# An antibody Fv against a YbgA family protein

A lysine projects from a loop in this YbgA family protein from Clostridium thailandense, meeting two acidic side chains and a tyrosine of the starting antibody's heavy chain. The light chain covers a neighbouring helical surface. All structures and binding changes here are predictions, not measurements.

Target: MIDKAERKRIEEEWAKYKYCIMERSYKFYKEISKSLSHSNISYEQFIGQINQFMSIKTDKSQILNTIYHVWGYFKKIASEEEKKQVLILINKYKNNQCSEREIKTLLYQYALKYNVTYLINSYYFNK

Starting Fv: VH: QVQLVQSGAELKKPGASVKLSCKASGYIFTDNDISWVKQATGQGLEWIGEIDPENGKAYYNEKFKGRATLTADKSTSTAYMELRSLRSEDSAVYFCARETPDDDFDIWGTGTTVTVSS VL: DIQMTQSPSSLSASVGDRVTITCKASDHVGPMFAWYQQKPGQAPRLLISGVSSLQTGVPSRFSGSGTGKDYTLTISSLQPEDFATYYCQQLFMSPLTFGGGTKVEIK

Computed backbone of the complex, before any changes:
């Protein structure tokens, strides 16, 4: 049985990991999200699951899926020029003409510009 | 159990304004954005805009900017759309819809028919 | 704005037919895409979120596919309750645009 503080700690840490997990497996992202809403797992059990899934290799399709989802934070506030920038960079990435890091750098700059605290605090950008 | 109940049909003259309501129940109103969608008779769907009920910020399709105003009242769990300077082409059914985190619309309101005639 | 072009605008089919509806985006929208069904006098109903994820209660005869700019809704064996208008929607860029619709009619 976990208390309110331990549940909050799990939820805050999940928010930081969720895009890291998503770019490795959208399936596991969904499984963890469902697990947290239905079960009383301990912080130890939660971190054990995270460490296991963080060892999974990313691939191009999962990376792209995650980029599209993270862009969602900006799609209604971004300027027309910023929308054009992200479209160009996604197309370059699809054609092996830029790296994932270049796209993450752009998205992080938008997170800072628009003060999207959820993204600023995410481990998704820590590489 | 989750539902969006919209206000009744409106008959208006050109140049008037209309304010439509969308009452949410069965979920925490401030958890999801509310979109508004226009459907003219026998026509497709057109996104008008959305409102974040938590902070009251609204975002508009440029086509409707300046004529549509979206608001929300947390205390009554009700979203509103006001459309000003009505024209005959504004005759349509107007839907509200609850947005998922990916902005697709998983719960739709019942729709409100607005008729603009002289 | 990203334009969504559906084809055909209408089709006639018989119960049991395989039906395919296509939707083309004017630019890449990736997985940020949905399909809706609308019956006369009713609000639209979400059928498929993402490219291929069926909503709860949607029959397995419905399937979605596609990538980049090109998306397909398939009904493997049309049933009487499937005669409706179908809309695609892109969710990648504001404004959140819909396709023009495809009306599926009984032959």
């Amino acid at each position: 049985m976990i208390d309110k503080a331990e549940r909050k700690r799990i939820e805050e840490e999940w928010a930081k990991y969720k895009y890291c997990i998503m770019e490795r497996s959208y399936k596991f992202y969904k499984e963890i999200s469902k697990s947290l809403s239905h079960s009383n797992i301990s912080y130890e059990q939660f971190i054990g699951q995270i460490n296991q899934f963080m060892s999974i290799k990313t691939d191009k399709s999962q990376i792209l899926n995650t980029i599209y989802h993270v862009w969602g934070y900006f799609k209604k506030i971004a300027s027309e020029e910023e929308k054009k920038q992200v479209l160009i960079l996604i197309n370059k990435y699809k054609n092996n003409q830029c790296s994932e890091r270049e796209i993450k750098t752009l998205l992080y700059q938008y997170a800072l510009k628009y003060n999207v605290t959820y993204l600023i605090n995410s481990y998704y950008f820590n590489k | 159990q989750v539902q969006l109940v919209q206000s009744g049909a409106e008959l208006k003259k050109p140049g008037a304004s209309v304010k439509l309501s969308c009452k949410a129940s069965g979920y925490i109103f401030t958890d999801n954005d509310i979109s508004w969608v226009k459907q003219a008779t026998g026509q497709g769907l057109e996104w008008i805009g959305e409102i974040d009920p938590e902070n009251g910020k609204a975002y508009y399709n440029e086509k409707f900017k300046g004529r549509a105003t979206l608001t929300a009242d947390k205390s009554t769990s009700t979203a509103y759309m006001e459309l000003r300077s009505l024209r005959s082409e504004d005759s349509a059914v107007y839907f509200c819809a609850r947005e998922t985190p990916d902005d697709d619309f998983d719960i739709w309101g019942t729709g409100t028919t607005v008729t603009v005639s002289s | 704005d990203i334009q969504m072009t559906q084809s055909p605008s209408s089709l006639s089919a018989s119960v049991g037919d395989r039906v395919t509806i296509t939707c083309k985006a004017s630019d890449h929208v990736g997985p940020m895409f949905a399909w809706y069904q609308q019956k006369p006098g009713q609000a639209p109903r979400l059928l498929i979120s993402g490219v291929s994820s069926l909503q709860t209660g949607v029959p397995s005869r419905f399937s979605g596919s596609g990538t980049g700019k090109d998306y397909t809704l398939t009904i493997s064996s049309l049933q009487p309750e499937d005669f409706a208008t179908y809309y695609c929607q892109q969710l990648f860029m504001s404004p959140l645009t819909f396709g023009g619709g495809t009306k599926v009619e009984i032959k």

That lysine is target K76, next to K75, and the helical surface includes target Y68, W71 and L87. Numbering runs sequentially along each chain, without an antibody scheme.

## Heavy-chain E50D + light-chain S53D+L91I

These edits give a tighter predicted hold than the starting Fv. Light-chain D53 forms a salt bridge with target K30, where serine had no stable contact. Heavy-chain D50 still pairs with target K76, and light-chain I91 keeps the backbone hydrogen bond to target K75. The added charge pair may explain the gain, though no edit is isolated. This mutant becomes the current lead.

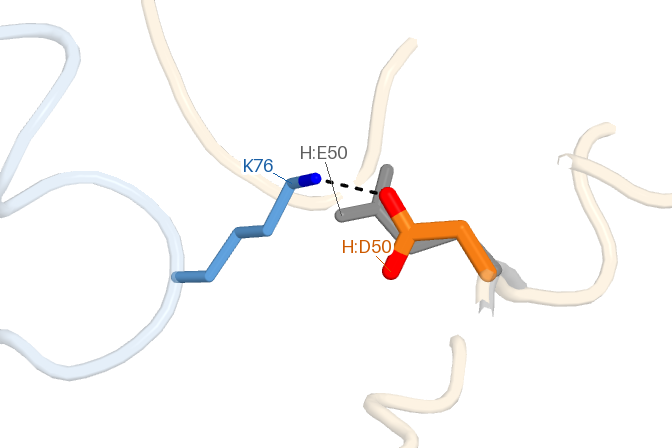
Heavy-chain E50D beside target K76, with the old side chain gray, the new one orange and the target blue. These views use one predicted model apiece and draw its polar contacts as dashes; the description keeps to bonds found in a majority of the models.

## Heavy-chain D50Y+Y59L + light-chain P31Q

This set is predicted to be strongly affinity-reducing, and is dropped. In the current lead, heavy-chain D50 pairs with target K76, heavy-chain Y59 rests against target K76 and I77, and light-chain P31 meets target N65 and Y68. The mutant cannot be placed reliably, so its contacts are unknown.

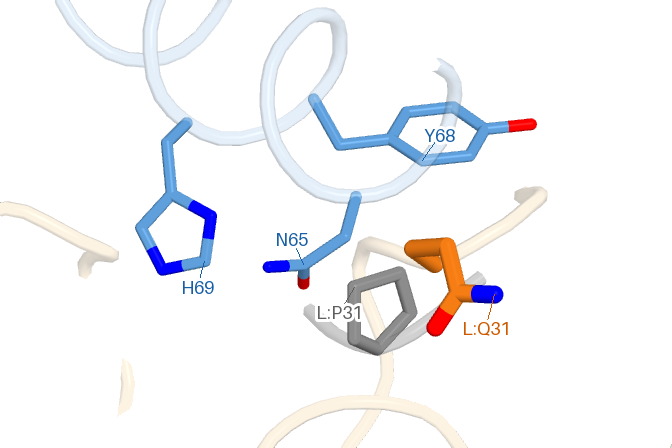
Light-chain P31Q with target N65, Y68 and H69.

## Light-chain I91K+F92L

For predicted binding, this pair is detrimental, so the current lead stays. Both backbone hydrogen bonds survive, but leucine reaches only target Y68 and W71, whereas phenylalanine also reaches L87. Either the reduced packing or a positive charge near target K75 could be responsible.

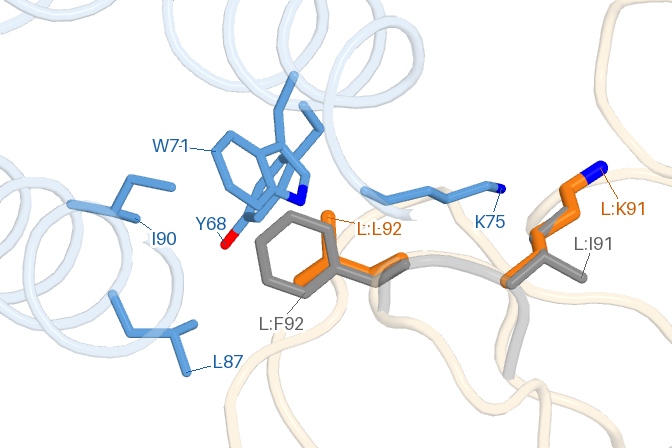
Light-chain I91K+F92L with target Y68, W71, K75, L87 and I90.

## Light-chain S94Y

The modelled hold is far looser with S94Y. Tyrosine retains serine's contacts with target K76 and K83 and adds K75, while light-chain H28 gains a hydrogen bond to target N91. However, heavy-chain D50, Y59 and E99 each lose a contact with target K76 or I77, suggesting that the ring unsettles the lysine loop's fit. Serine stays.

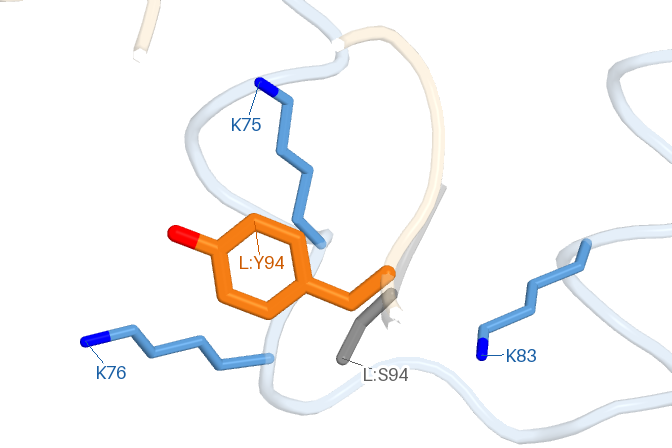
Light-chain S94Y with target K75, K76 and K83.

## Heavy-chain D102Y + light-chain F92W+L96I

Computed affinity falls sharply, and none of these edits is kept. In the current lead, heavy-chain D102 hydrogen-bonds to target H69, light-chain F92 lies against the helical surface, and light-chain L96 grazes target K75. Tryptophan might crowd that surface, but the mutant's position is too uncertain to tell.

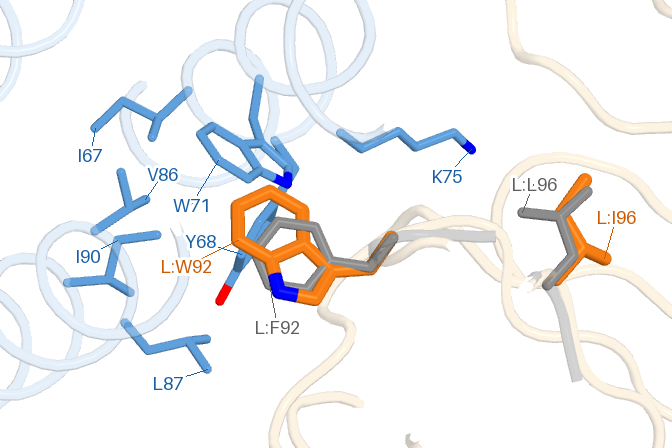
Light-chain F92W+L96I with target I67, Y68, W71, K75, V86, L87 and I90.

## Heavy-chain D33E+D50I+Y59W

This combination is detrimental to predicted binding and is set aside. Heavy-chain E33 keeps a salt bridge to target K76, and W59 keeps tyrosine's partners. Isoleucine touches K76 but cannot pair with its charge, a plausible cost. Elsewhere, heavy-chain E99 and light-chain S94 lose contacts with K76, while light-chain L96 settles against target K75.

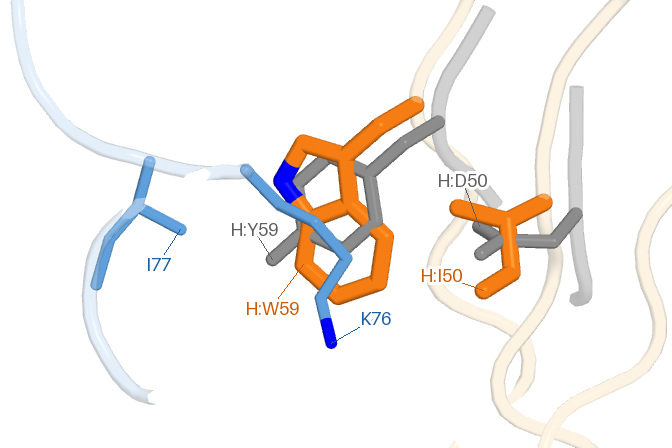
Heavy-chain D50I+Y59W with target K76 and I77.

## Light-chain V29I

With V29I, the predicted hold is neither noticeably tighter nor looser. Both side chains only brush target Y68, so the extra carbon probably has little to do. Light-chain P31 and S94 lose packing against target N65 and K76, respectively, without evident cost. The current lead keeps valine.

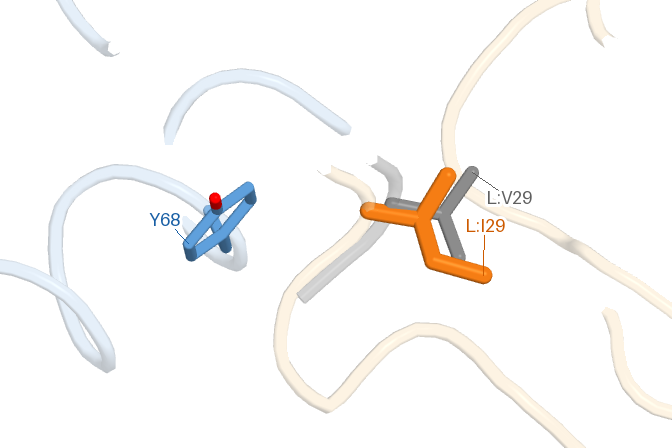
Light-chain V29I with target Y68.

## Heavy-chain D102Y+D103Y + light-chain M93Y

The three tyrosines are modelled as strongly affinity-reducing and are dropped. They replace heavy-chain D102, which bonds to target H69; heavy-chain D103, which pairs with both loop lysines; and light-chain M93, which nestles against target W71, K83 and L87. Lost charge and added bulk are possible causes, but no dependable complex emerges.

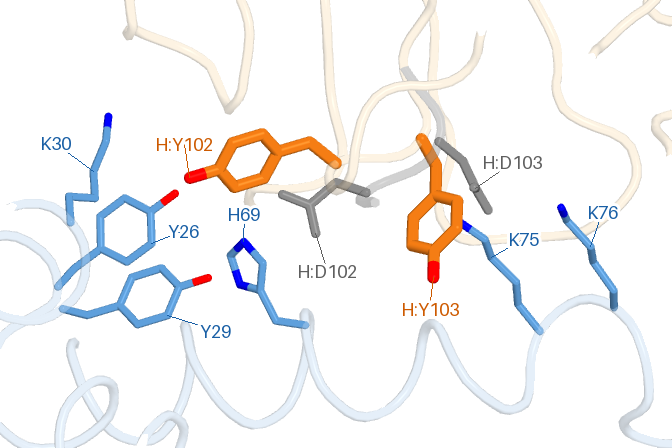
Heavy-chain D102Y+D103Y, laid onto the earlier design's pose, with target Y26, Y29, K30, H69, K75 and K76.

## Light-chain I91A

For predicted binding, I91A is beneficial. The hydrogen bond to target K75 uses the backbone, so alanine preserves it. Light-chain P31 gains contact with target H69, and light-chain F92 with target I90. A smaller side chain may let these neighbours settle closer. This mutant becomes the current lead.

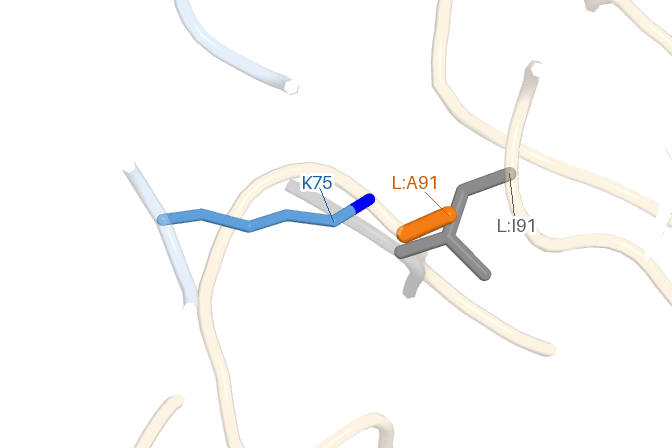
Light-chain I91A with target K75.

## Heavy-chain E99N + light-chain D27N

This pair tightens the computed hold, and both edits join the current lead. Heavy-chain N99 gives up glutamate's salt bridge and only skims target K76, while light-chain N27 touches target L87 as aspartate does. These contacts do not explain the gain.

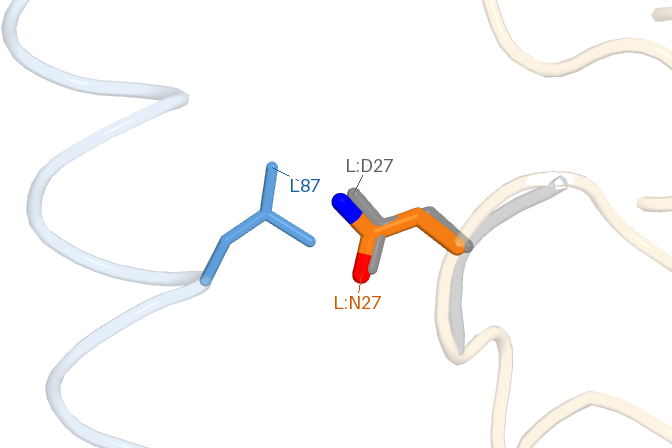
Light-chain D27N with target L87.

## Heavy-chain N99L + light-chain G30A+F92L

Predicted affinity drops steeply, leaving the current lead in place. Heavy-chain N99 and light-chain G30 make only glancing contacts, whereas light-chain F92 spans target Y68, W71, L87 and I90. Losing that ring is a possible cause, as in the earlier F92L mutant, but the edit is not isolated and the new pose is unreliable.

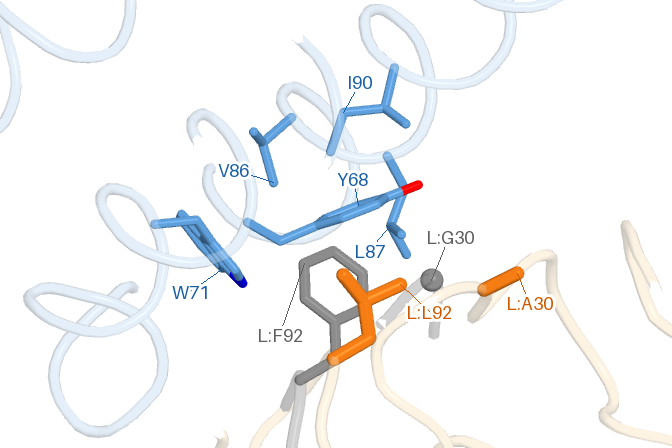
Light-chain G30A+F92L with target Y68, W71, V86, L87 and I90.

## Heavy-chain D103W

D103W is highly detrimental to modelled binding. Aspartate forms salt bridges with target K75 and K76, while tryptophan merely leans against them. Packing apparently cannot replace charge pairing here, and aspartate stays.

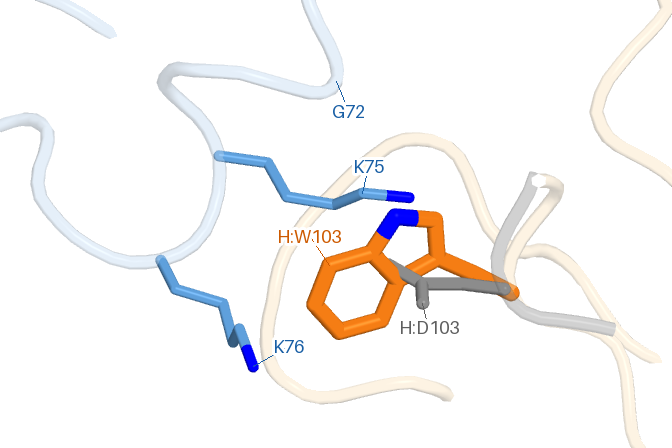
Heavy-chain D103W with target G72, K75 and K76.

## Light-chain M93K

The expected hold is much looser with M93K, which is not kept. Methionine fits against target W71, K83 and L87, while the mutant has no trustworthy placement. A positive charge probably suits neither the hydrophobic residues nor the target's lysine.

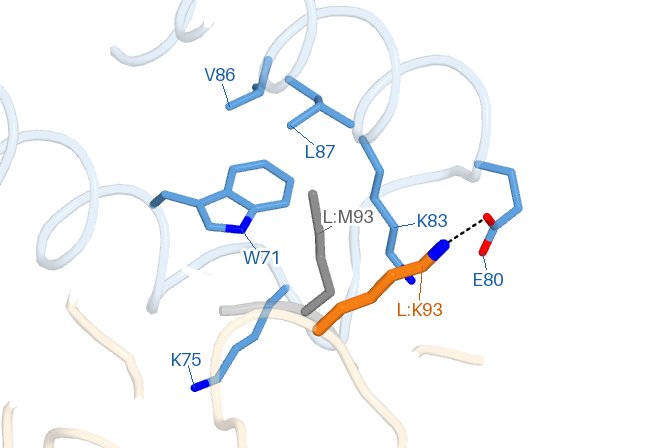
Light-chain M93K with target W71, K75, E80, K83, V86 and L87.

## Heavy-chain D50Y+Y59L + light-chain P31K

This set is predicted to be strongly affinity-reducing and is discarded. It replaces residues that meet target K76, I77, N65 and Y68, and the new contacts are uncertain. The same heavy-chain pair fares similarly with light-chain P31Q, but both mutants also remove proline, so the cause remains open.

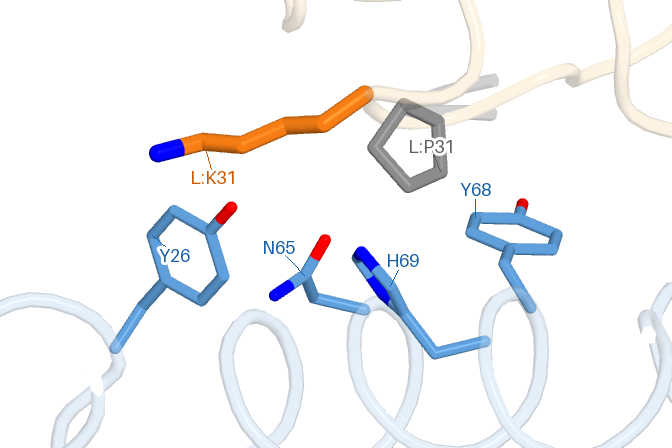
Light-chain P31K with target Y26, N65, Y68 and H69.

## Light-chain M93W

For computed binding, M93W is very detrimental. Tryptophan keeps methionine's partners, but light-chain N27 loses target L87, and light-chain H28 loses its packing and hydrogen bond with target Y68. The rigid ring may push the adjacent antibody loop away. Methionine stays.

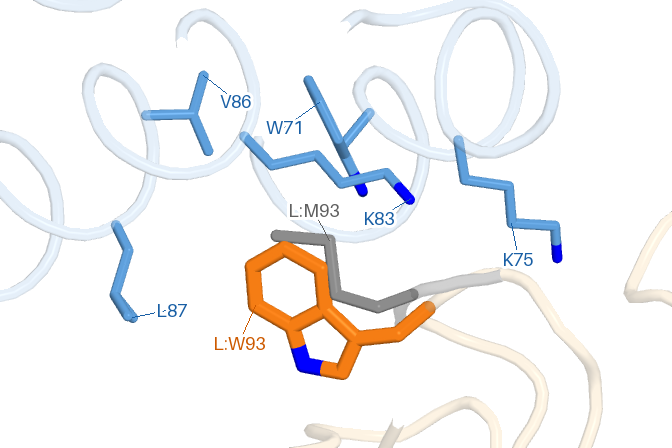
Light-chain M93W with target W71, K75, K83, V86 and L87.

## Light-chain P31N

P31N greatly loosens the predicted hold and is dropped. Asparagine adds a hydrogen bond to target N65 but loses proline's packing against Y68. Light-chain H28 also loses its hydrogen bonds to target Y68 and the L87 backbone, along with its L87 packing. Proline's rigidity may keep this antibody loop in shape.

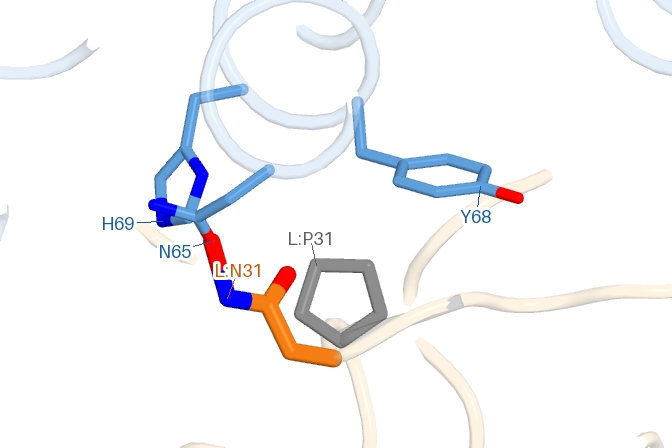
Light-chain P31N with target N65, Y68 and H69.

## Heavy-chain Y59R + light-chain D53N+L96P

Modelled affinity is far lower, and the current lead stands. The edits replace the ring against target K76 and I77, the acid paired with target K30, and a leucine grazing target K75. A more positive surface may be unfavorable near these lysines, though there is no reliable pose to support this.

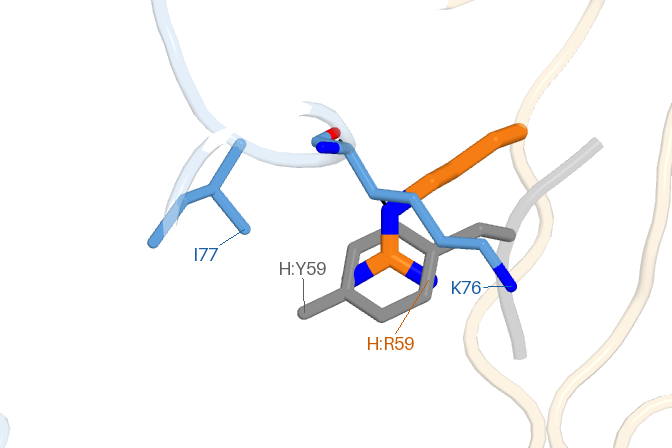
Heavy-chain Y59R with target K76 and I77.

## Heavy-chain E50D+E99N + light-chain D27N+S53D+L91A

The best design overall carries these edits and is predicted to bind far better than the starting Fv, with a confidently modelled interface.

Final Fv: VH: QVQLVQSGAELKKPGASVKLSCKASGYIFTDNDISWVKQATGQGLEWIGDIDPENGKAYYNEKFKGRATLTADKSTSTAYMELRSLRSEDSAVYFCARNTPDDDFDIWGTGTTVTVSS VL: DIQMTQSPSSLSASVGDRVTITCKASNHVGPMFAWYQQKPGQAPRLLISGVSDLQTGVPSRFSGSGTGKDYTLTISSLQPEDFATYYCQQAFMSPLTFGGGTKVEIK

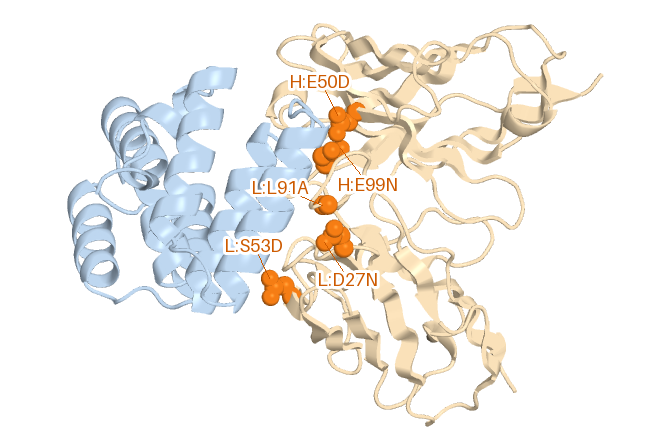
The final complex, with the target pale blue, the binder pale orange and side chains that differ from the start as orange spheres.

## What this target wants

At target K75 and K76, the predictions favor aspartates at heavy-chain 50 and 103, with heavy-chain Y59 alongside. Not every acid is needed, since heavy-chain E99N belongs to an improved mutant. Light-chain D53 supplies a partner for target K30, although it is never tested alone.

On the helical surface, they favor light-chain P31 and H28 against target Y68, phenylalanine at light-chain 92, and flexible, uncharged methionine at 93. Small side chains suit light-chain 91 and 94, which hydrogen-bond through their backbones.

The clearest things to avoid are bulky rings at heavy-chain 103 or light-chain 93 and 94, a positive charge at light-chain 93, and replacing the proline at light-chain 31.